Scientist: The target is a DUF523 domain-containing protein: MARETVLVSLCAFGVPCRYHGQTHKMGHELFKRKRVAALMERYEVLPLCGEMLGGLPTPRPPCEVVKQDGAIVVHERGGDRVYTQEYFKGARQAVRLCEIYGVKKAYLLKNSPMCGPGYGILARMLEKHGIVVRPL

The starting nanobody, numbered sequentially along its chain, is: QVQLQESGGGLVQAGGSLRLSCAASGRTDGILVMAWFRQTPGKEREFVAAILWINGKTLYADSVKGRLTISRGNAKNTVSLQMNVLKPDDTAVYYCAAPALQDGFVRLYWGQGTQVTVSS

In silico complex, binder last:
């Protein structure tokens, strides 16, 4: 009857939401590898960008996740600015949307301080809320 | 809510050319990408080419690079696939596809397909 809803990184759909303001090659990969196309055929797809939900602009400085004295910090790569609060805010909003729509699985971009499976702020928060995270 | 209509298929000899067109109608304001796929009997659909709606960037499968060109058509919400130096291996049903953002969700729409047959 109703199709299950899954979260997919917004960049996978050719929206220019990456930190540098350009589209991800995934618009190409969307159809070439069939993974994202298969998701759209099987599921209702909720597309989200956690960084934008947290109030970060496009373009924006590239960031990385680090551990400082046991705490997770997100800071500008090669700079002094810290974006931890924006990342956590965006992740909390994405989780809230996932709860509203009953999302149990998320397919997130690799090598992203927000989305990266196993280490990104959103990826970690989704897993803590019982949502399975898989790489795109 | 999005209807896709392909046209331009047909029979052509190897080395020849065809131009396919796909027109989108209905709720088209959320279209993110327009793409071409193709399928031969007994095989899965395979990606051919795509154009990103926001900036016009084009993407191609390796097997068609340099021979096929995707572009926006003259009419609103239309794309074309110019197919040159056609090979028998290009014989397939060609499908237009469009992922579109509607009501907060991405949905994938397919056309009905147009047959391209390349004879040796």
């Amino acid at each position: 009857m109703a199709r299950e809803t899954v979260l997919v990184s917004l960049c996978a759909f050719g929206v220019p939401c990456r930190y540098h303001g350009q589209t991800h090659k995934m618009g190409h990969e969307l159809f070439k590898r069939k993974r994202v196309a298969a998701l759209m055929e099987r599921y209702e797809v909720l597309p989200l960008c956690g960084e934008m939900l947290g109030g970060l602009p496009t373009p924006r400085p590239p960031c990385e996740v680090v551990k400082q004295d046991g705490a997770i910090v997100v800071h500008e790569r090669g700079g002094d600015r810290v974006y931890t609060q924006e990342y956590f805010k965006g992740a909390r909003q994405a989780v809230r949307l996932c709860e509203i729509y009953g999302v149990k699985k998320a397919y997130l971009l690799k090598n992203s301080p927000m989305c990266g499976p196993g280490y990104g702020i959103l990826a970690r928060m989704l897993e803590k809320h019982g949502i399975v995270v898989r790489p795109l | 809510q999005v209807q896709l209509q392909e046209s331009g298929g047909g029979l052509v000899q190897a080395g020849g050319s065809l131009r396919l067109s796909c027109a989108a109608s209905g709720r088209t304001d959320g279209i993110l990408v327009m793409a071409w796929f193709r399928q031969t009997p007994g095989k899965e659909r395979e990606f051919v080419a795509a154009i990103l709606w926001i900036n016009g960037k084009t993407l191609y499968a390796d097997s068609v690079k340099g021979r096929l060109t995707i572009s926006r058509g003259n009419a609103k919400n239309t794309v074309s696939l110019q197919m040159n130096v056609l090979k028998p291996d290009d014989t397939a049903v060609y499908y237009c596809a469009a992922p579109a953002l509607q009501d907060g969700f991405v949905r994938l729409y397919w056309g009905q397909g147009t047959q391209v047959t390349v004879s040796s």

Colleague: Every structure and outcome here comes from computation, with no affinity measured.

Scientist: What happens with V33L in the nanobody's CDR1 and L59F in CDR2?

Colleague: This mutant is predicted to bind worse. In the parent, V33 rests against target F31 and L59 against target H28. Both replacements add bulk and may crowd those sites, but no reliable pose emerges to show it. We keep the parent.

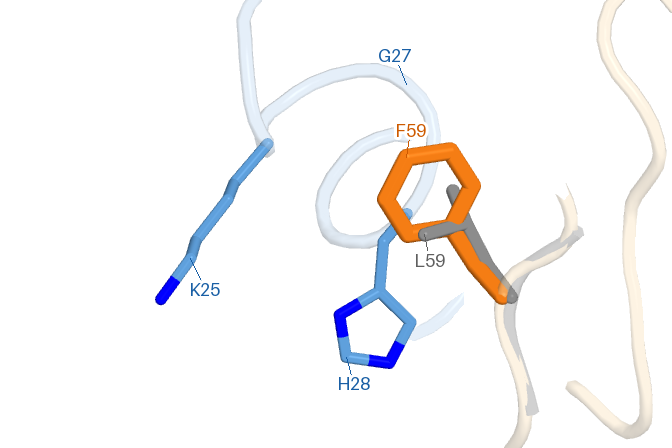
L59F overlaid on the parent's pose near target K25, G27 and H28, with the old side chain gray, the new one orange and target residues blue. These views use one predicted model apiece and draw its polar contacts as dashes; the text counts only contacts that most of the models share.

Scientist: And N55G and K57S in CDR2, with Q102H and F105K in CDR3?

Colleague: They are expected to reduce affinity, so the parent stays. N55 and K57 only graze target T23, and Q102 has no consistent partner, whereas F105 lies against target T5, E44, V45, L46 and Y101. Putting a charge in that largely hydrophobic site is a plausible cause, though the mutant's pose is uncertain.

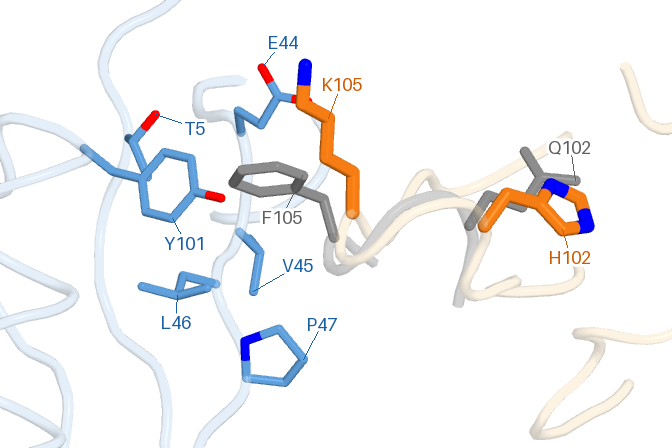
F105K and Q102H overlaid on the parent's pose, with target T5, E44, V45, L46 and Y101.

Scientist: How about L52E in CDR2 with G104L in CDR3?

Colleague: The modelled interface improves. E52 keeps leucine's contacts with target G14 and T23 and adds hydrogen bonds to T23 and H28. G104 only skimmed target V45 to P47, while L104 reaches the ring of target Y101. Either gain could be responsible, and this mutant becomes the parent.

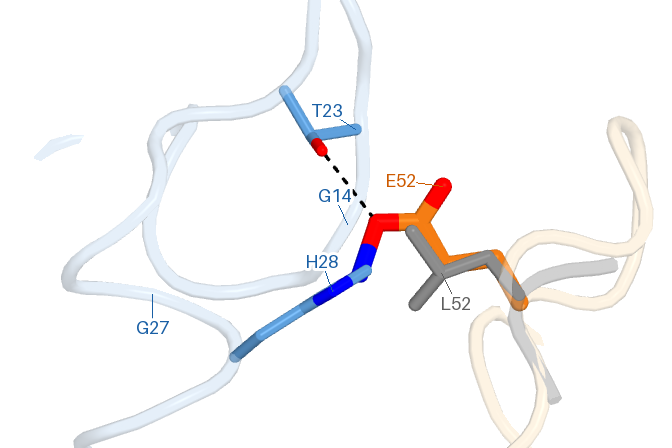
L52E beside target G14, T23, G27 and H28.

Scientist: What do L59V and F105I do?

Colleague: The mutant is predicted to bind far better, and both replacements carry forward. L59 touched target H28, while V59 fits against K25, G27, H28 and K32. I105 keeps phenylalanine's partners except T5. Binder E52 trades target T23 for a hydrogen bond to the M26 backbone, and binder T58 gains a backbone bond to K25, although binder E44 loses its salt bridge to target K34. The smaller, branched side chains may let the nanobody settle more closely.

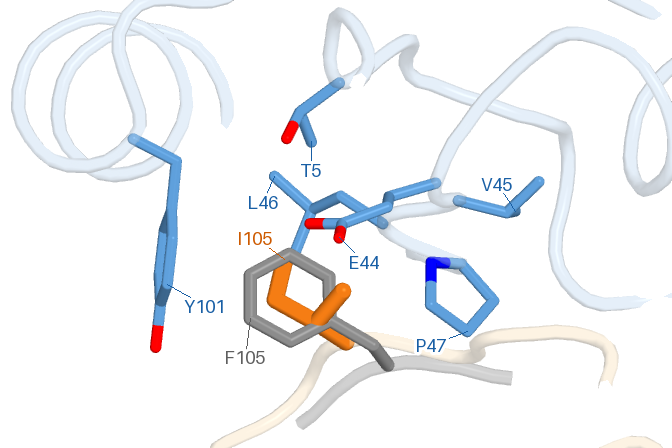
F105I among target T5, E44, V45, L46, P47 and Y101.

Scientist: What about L32I in CDR1 and T58V in CDR2?

Colleague: Predicted affinity is essentially unchanged, and the parent stands. I32 touches target M26 as leucine did. V58 retains the bond to target K25, which runs through the backbone and so does not need threonine's hydroxyl.

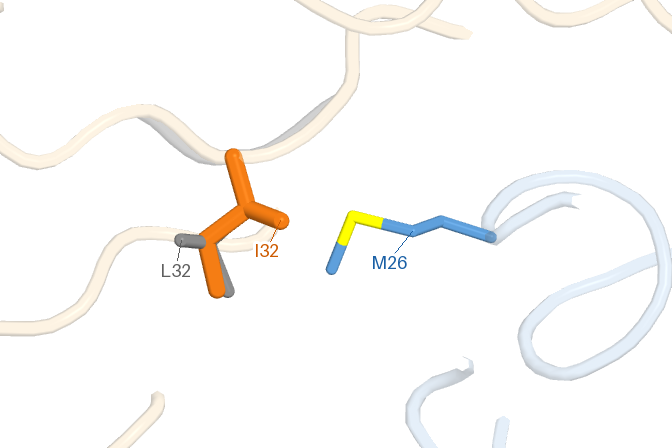
L32I next to target M26.

Scientist: Suppose we combine V33I with L108T in CDR3.

Colleague: The modelled interface deteriorates, so neither is adopted here. I33 holds target F31 but exchanges M26 for L30. T108 replaces packing against target M40 and E41 with hydrogen bonds involving R3 and the M40 backbone. Binder E52 also loses its hold on M26, which may outweigh the new bonds.

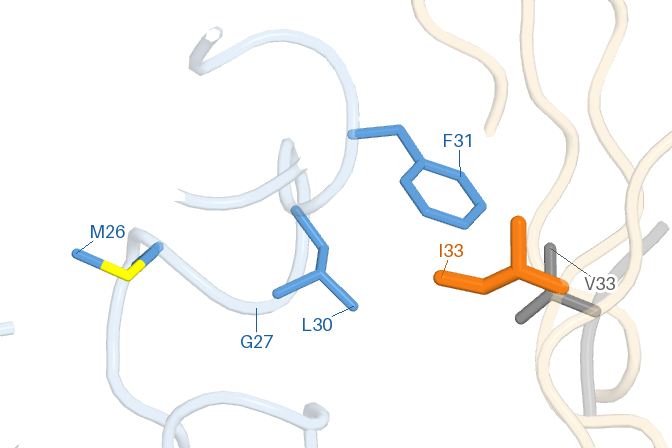
V33I with target M26, G27, L30 and F31.

Scientist: And V59N with V106K?

Colleague: That pair is expected to reduce affinity sharply, and it yields no dependable pose. The parent's V59 nestles against the target's loop and helix around H28, and V106 contacts target F13 and P47 while pairing its backbone with V45. Burying an amide or a charge at these sites is probably costly. Both valines stay.

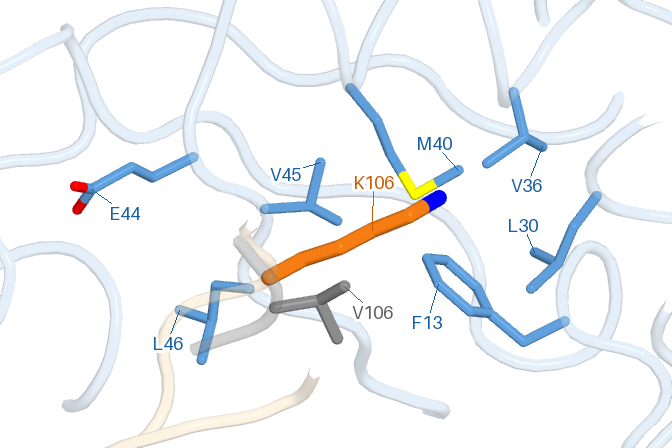
V106K overlaid on the parent's pose near target F13, M40 and V45.

Scientist: What if CDR3 takes P99V, L104E, I105Y and R107F?

Colleague: The mutant is predicted to bind much worse and is dropped. In the parent, P99 contacts target F31 and M40, L104 and I105 share target Y101, and R107 forms a salt bridge with target E44. Phenylalanine cannot make that bridge, and glutamate is a poor substitute for nonpolar packing. Without a trustworthy pose, the blame cannot be divided.

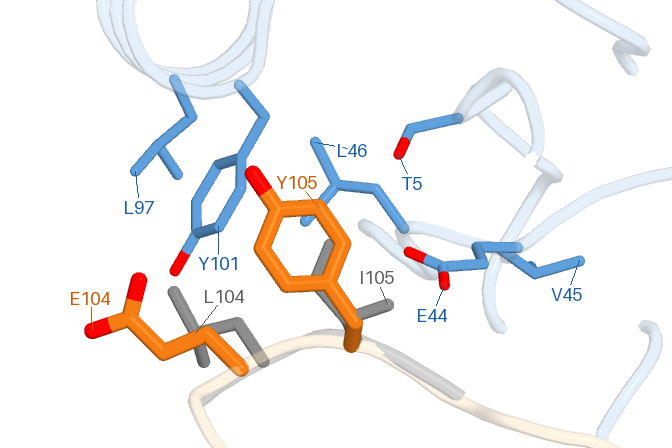
I105Y and L104E overlaid on the parent's pose near target E44, L46, L97 and Y101.

Scientist: How do V33Q and A35F in CDR1 fare?

Colleague: The modelled interface deteriorates greatly, so the parent remains. V33 and A35 both lay against target F31. In a shifted pose, Q33 merely brushes target A12 to G14 and R33, and F35 meets A37 and M40 instead. Binder F37 loses F31 too, and E52 loses M26. Larger side chains seem to push F31 out of its seat.

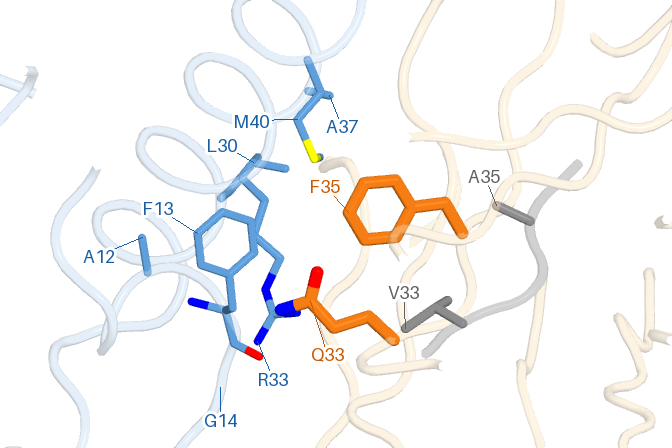
V33Q and A35F with target A12, F13, G14, R33, A37 and M40.

Scientist: What about K57L, P99I, V106M and L108T together?

Colleague: These are expected to enhance affinity, and all four enter the parent. L57 keeps lysine's contact with target K25, without pairing like charges. I99 adds target L30 to proline's F31 and M40. M106 adds M40 while preserving F13, P47 and the backbone pairing with V45. T108 exchanges leucine's packing for a hydrogen bond to the M40 backbone. Binder V33 also gains L30, and A50 gains F31. Fuller hydrophobic packing may explain the gain, but no single replacement can be credited.

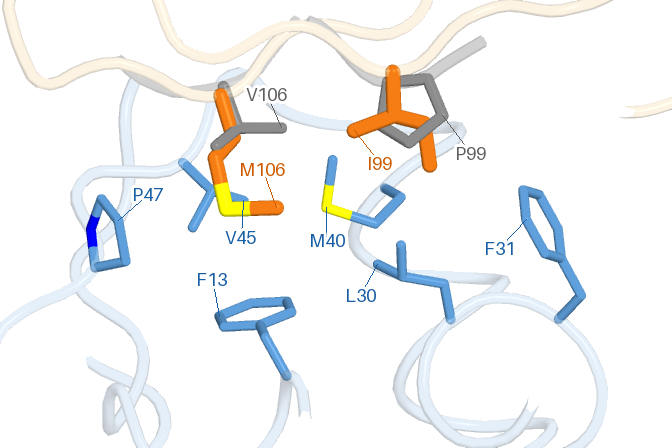
V106M and P99I among target F13, L30, F31, M40, V45 and P47.

Scientist: And N55D with Q102H?

Colleague: The modelled interface is about the same, so we stay with the parent. Neither position touches the target consistently before or after, which probably explains the tolerance.

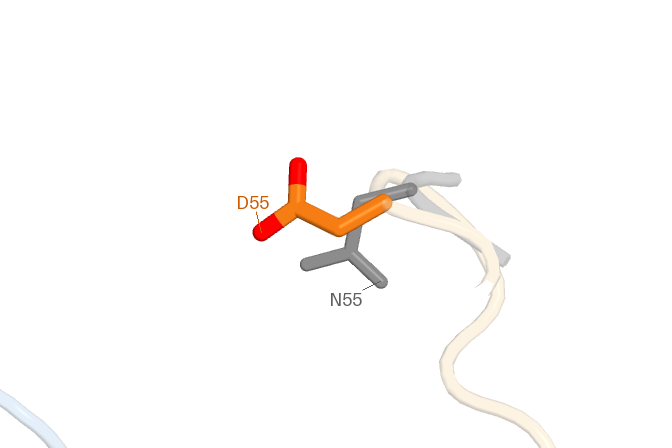
N55D, with no target residue near enough to draw.

Scientist: What comes of L101P and I105V in CDR3?

Colleague: This mutant is predicted to bind worse and is set aside. Binder L101 grazed target P47, and proline has no lasting contact. I105 engaged target E44, V45, L46 and Y101, but V105 meets L97 in a different pose. Proline may reshape the loop, or valine may underfill the site.

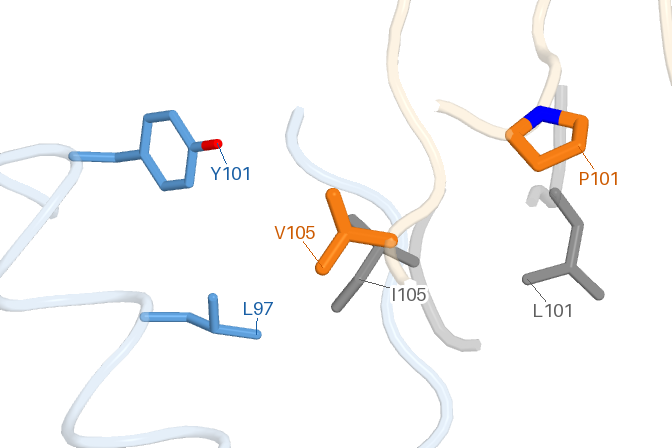
I105V and L101P near target L97 and Y101, with the parent overlaid on the mutant's pose.

Scientist: How about L32W and I99V?

Colleague: A large drop in affinity is predicted, leaving the parent in place. W32 adds target F13 and L30 to leucine's M26. However, V99 gives up L30 and F31 and hardly reaches M40, while binder V33 loses M26 and L30, and A35 loses F31. Tryptophan's extra contacts apparently cannot offset the loosened core.

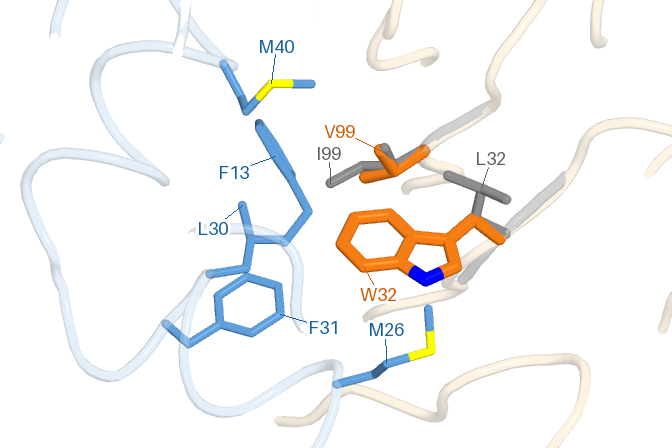
L32W and I99V with target F13, M26, L30, F31 and M40.

Scientist: And A50R in CDR2 with I99L?

Colleague: Here the modelled interface deteriorates severely, and the parent stays. A50 simply touched target F31, whereas R50 also contacts L30 and hydrogen-bonds to the H28 and L30 backbones. L99 retains only F31 of isoleucine's three partners, and binder L32 and V33 lose M26. Arginine's bulk or leucine's different branching may disrupt the close fit.

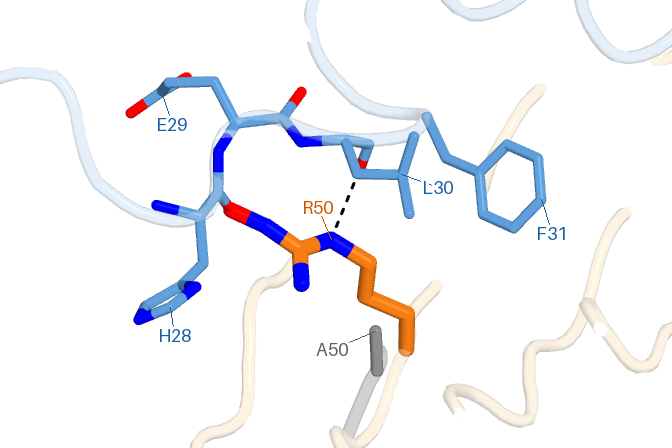
A50R beside target H28, E29, L30 and F31.

Scientist: What do A35Y, E52Y, I99W and T108E do?

Colleague: They are expected to reduce affinity drastically and are not kept. No credible pose results, but the parent's A35 and I99 flank target F31, where large rings probably lack room. The mutant also replaces E52 and T108, which hydrogen-bond to the backbones of target M26 and M40, respectively.

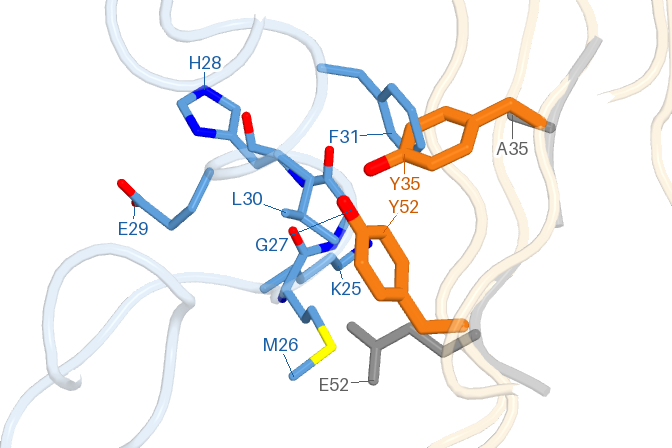
E52Y and A35Y overlaid on the parent's pose along target K25 to F31.

Scientist: Now take L32I, V33I, T58H and I105A.

Colleague: The mutant is predicted to bind far worse, with no settled pose, so the parent holds. L32I and a change at 58 were tolerated earlier, though histidine is bulkier than valine. Suspicion falls more on I33, which may crowd target M26, L30 and F31, and A105, probably too short to span target E44 to L46 and Y101.

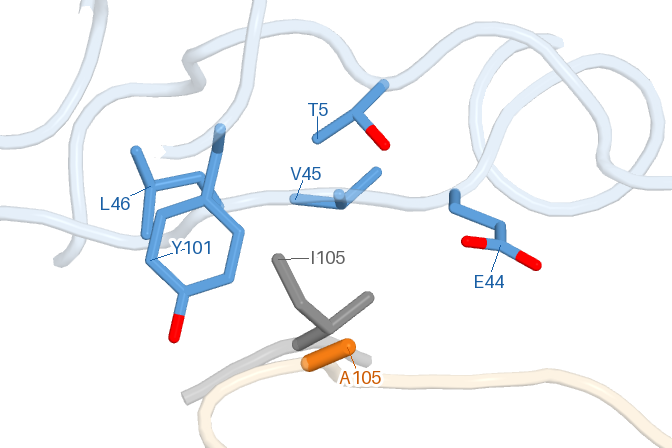
I105A overlaid on the parent's pose near target T5, E44, V45, L46 and Y101.

Scientist: What about E52M with T108F?

Colleague: The modelled interface becomes much poorer, and we retain the parent. Neither new side chain can reproduce the hydrogen bonds from E52 and T108 to the backbones of target M26 and M40. That is a reasonable explanation, though the pose is too uncertain to confirm it.

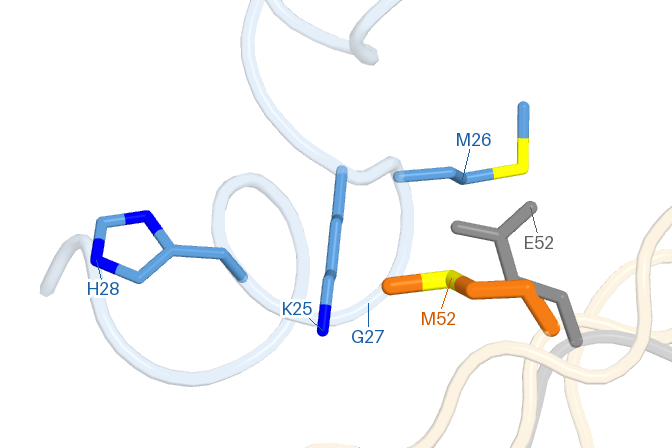
E52M overlaid on the parent's pose near target K25, M26, G27 and H28.

Scientist: And E52I with I105V?

Colleague: Affinity is expected to fall steeply, again without a reliable pose, and the parent is kept. Isoleucine lacks the carboxylate that bonds to target M26, and valine offers less surface to target L46 and Y101. Either loss could matter.

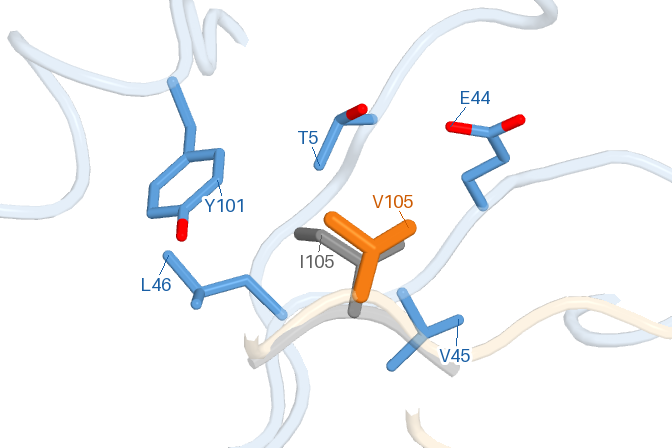
I105V overlaid on the parent's pose near target T5, E44, V45, L46 and Y101.

Scientist: Which design is best overall?

Colleague: The one carrying L52E, K57L, L59V, P99I, G104L, F105I, V106M and L108T. It is predicted to bind far better than the start, with moderate confidence in its interface.

Its sequence is: QVQLQESGGGLVQAGGSLRLSCAASGRTDGILVMAWFRQTPGKEREFVAAIEWINGLTVYADSVKGRLTISRGNAKNTVSLQMNVLKPDDTAVYYCAAIALQDLIMRTYWGQGTQVTVSS

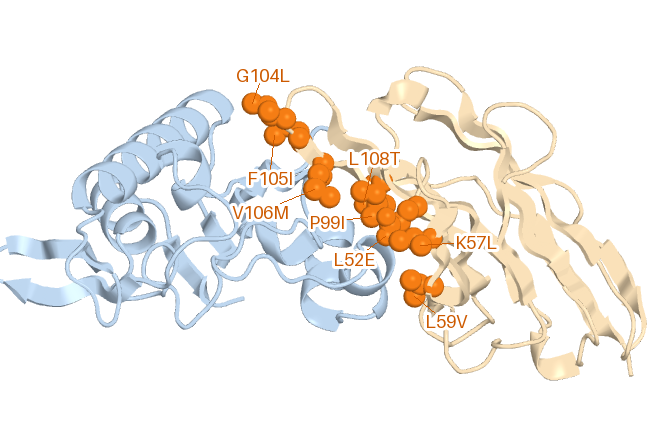
The whole final complex, with the target pale blue, the binder pale orange and side chains changed from the start as orange spheres.

Scientist: So what does this target want from a binder?

Colleague: The predictions favor a close hydrophobic fit around target L30, F31 and M40, with small binder residues V33, A35 and A50, framework rings F37 and F47, and isoleucine at 99. Along target E44 to P47 and Y101, they favor aliphatic L104, I105 and M106, with backbone pairing from 106 and a salt bridge from R107. Around target K25 to K32, they favor compact V59, a backbone bond from 58 and a salt bridge from D62. Binder E52 and T108 supply polar side chains for the target's backbone.

Binder positions 55 and 102 appear tolerant. The predictions argue against added bulk at 33, 35 and 50, polar or charged side chains at 59, 105 and 106, shortening I99 or I105, and losing the carboxylate at 52. Since replacements always came in groups, each preference remains an inference.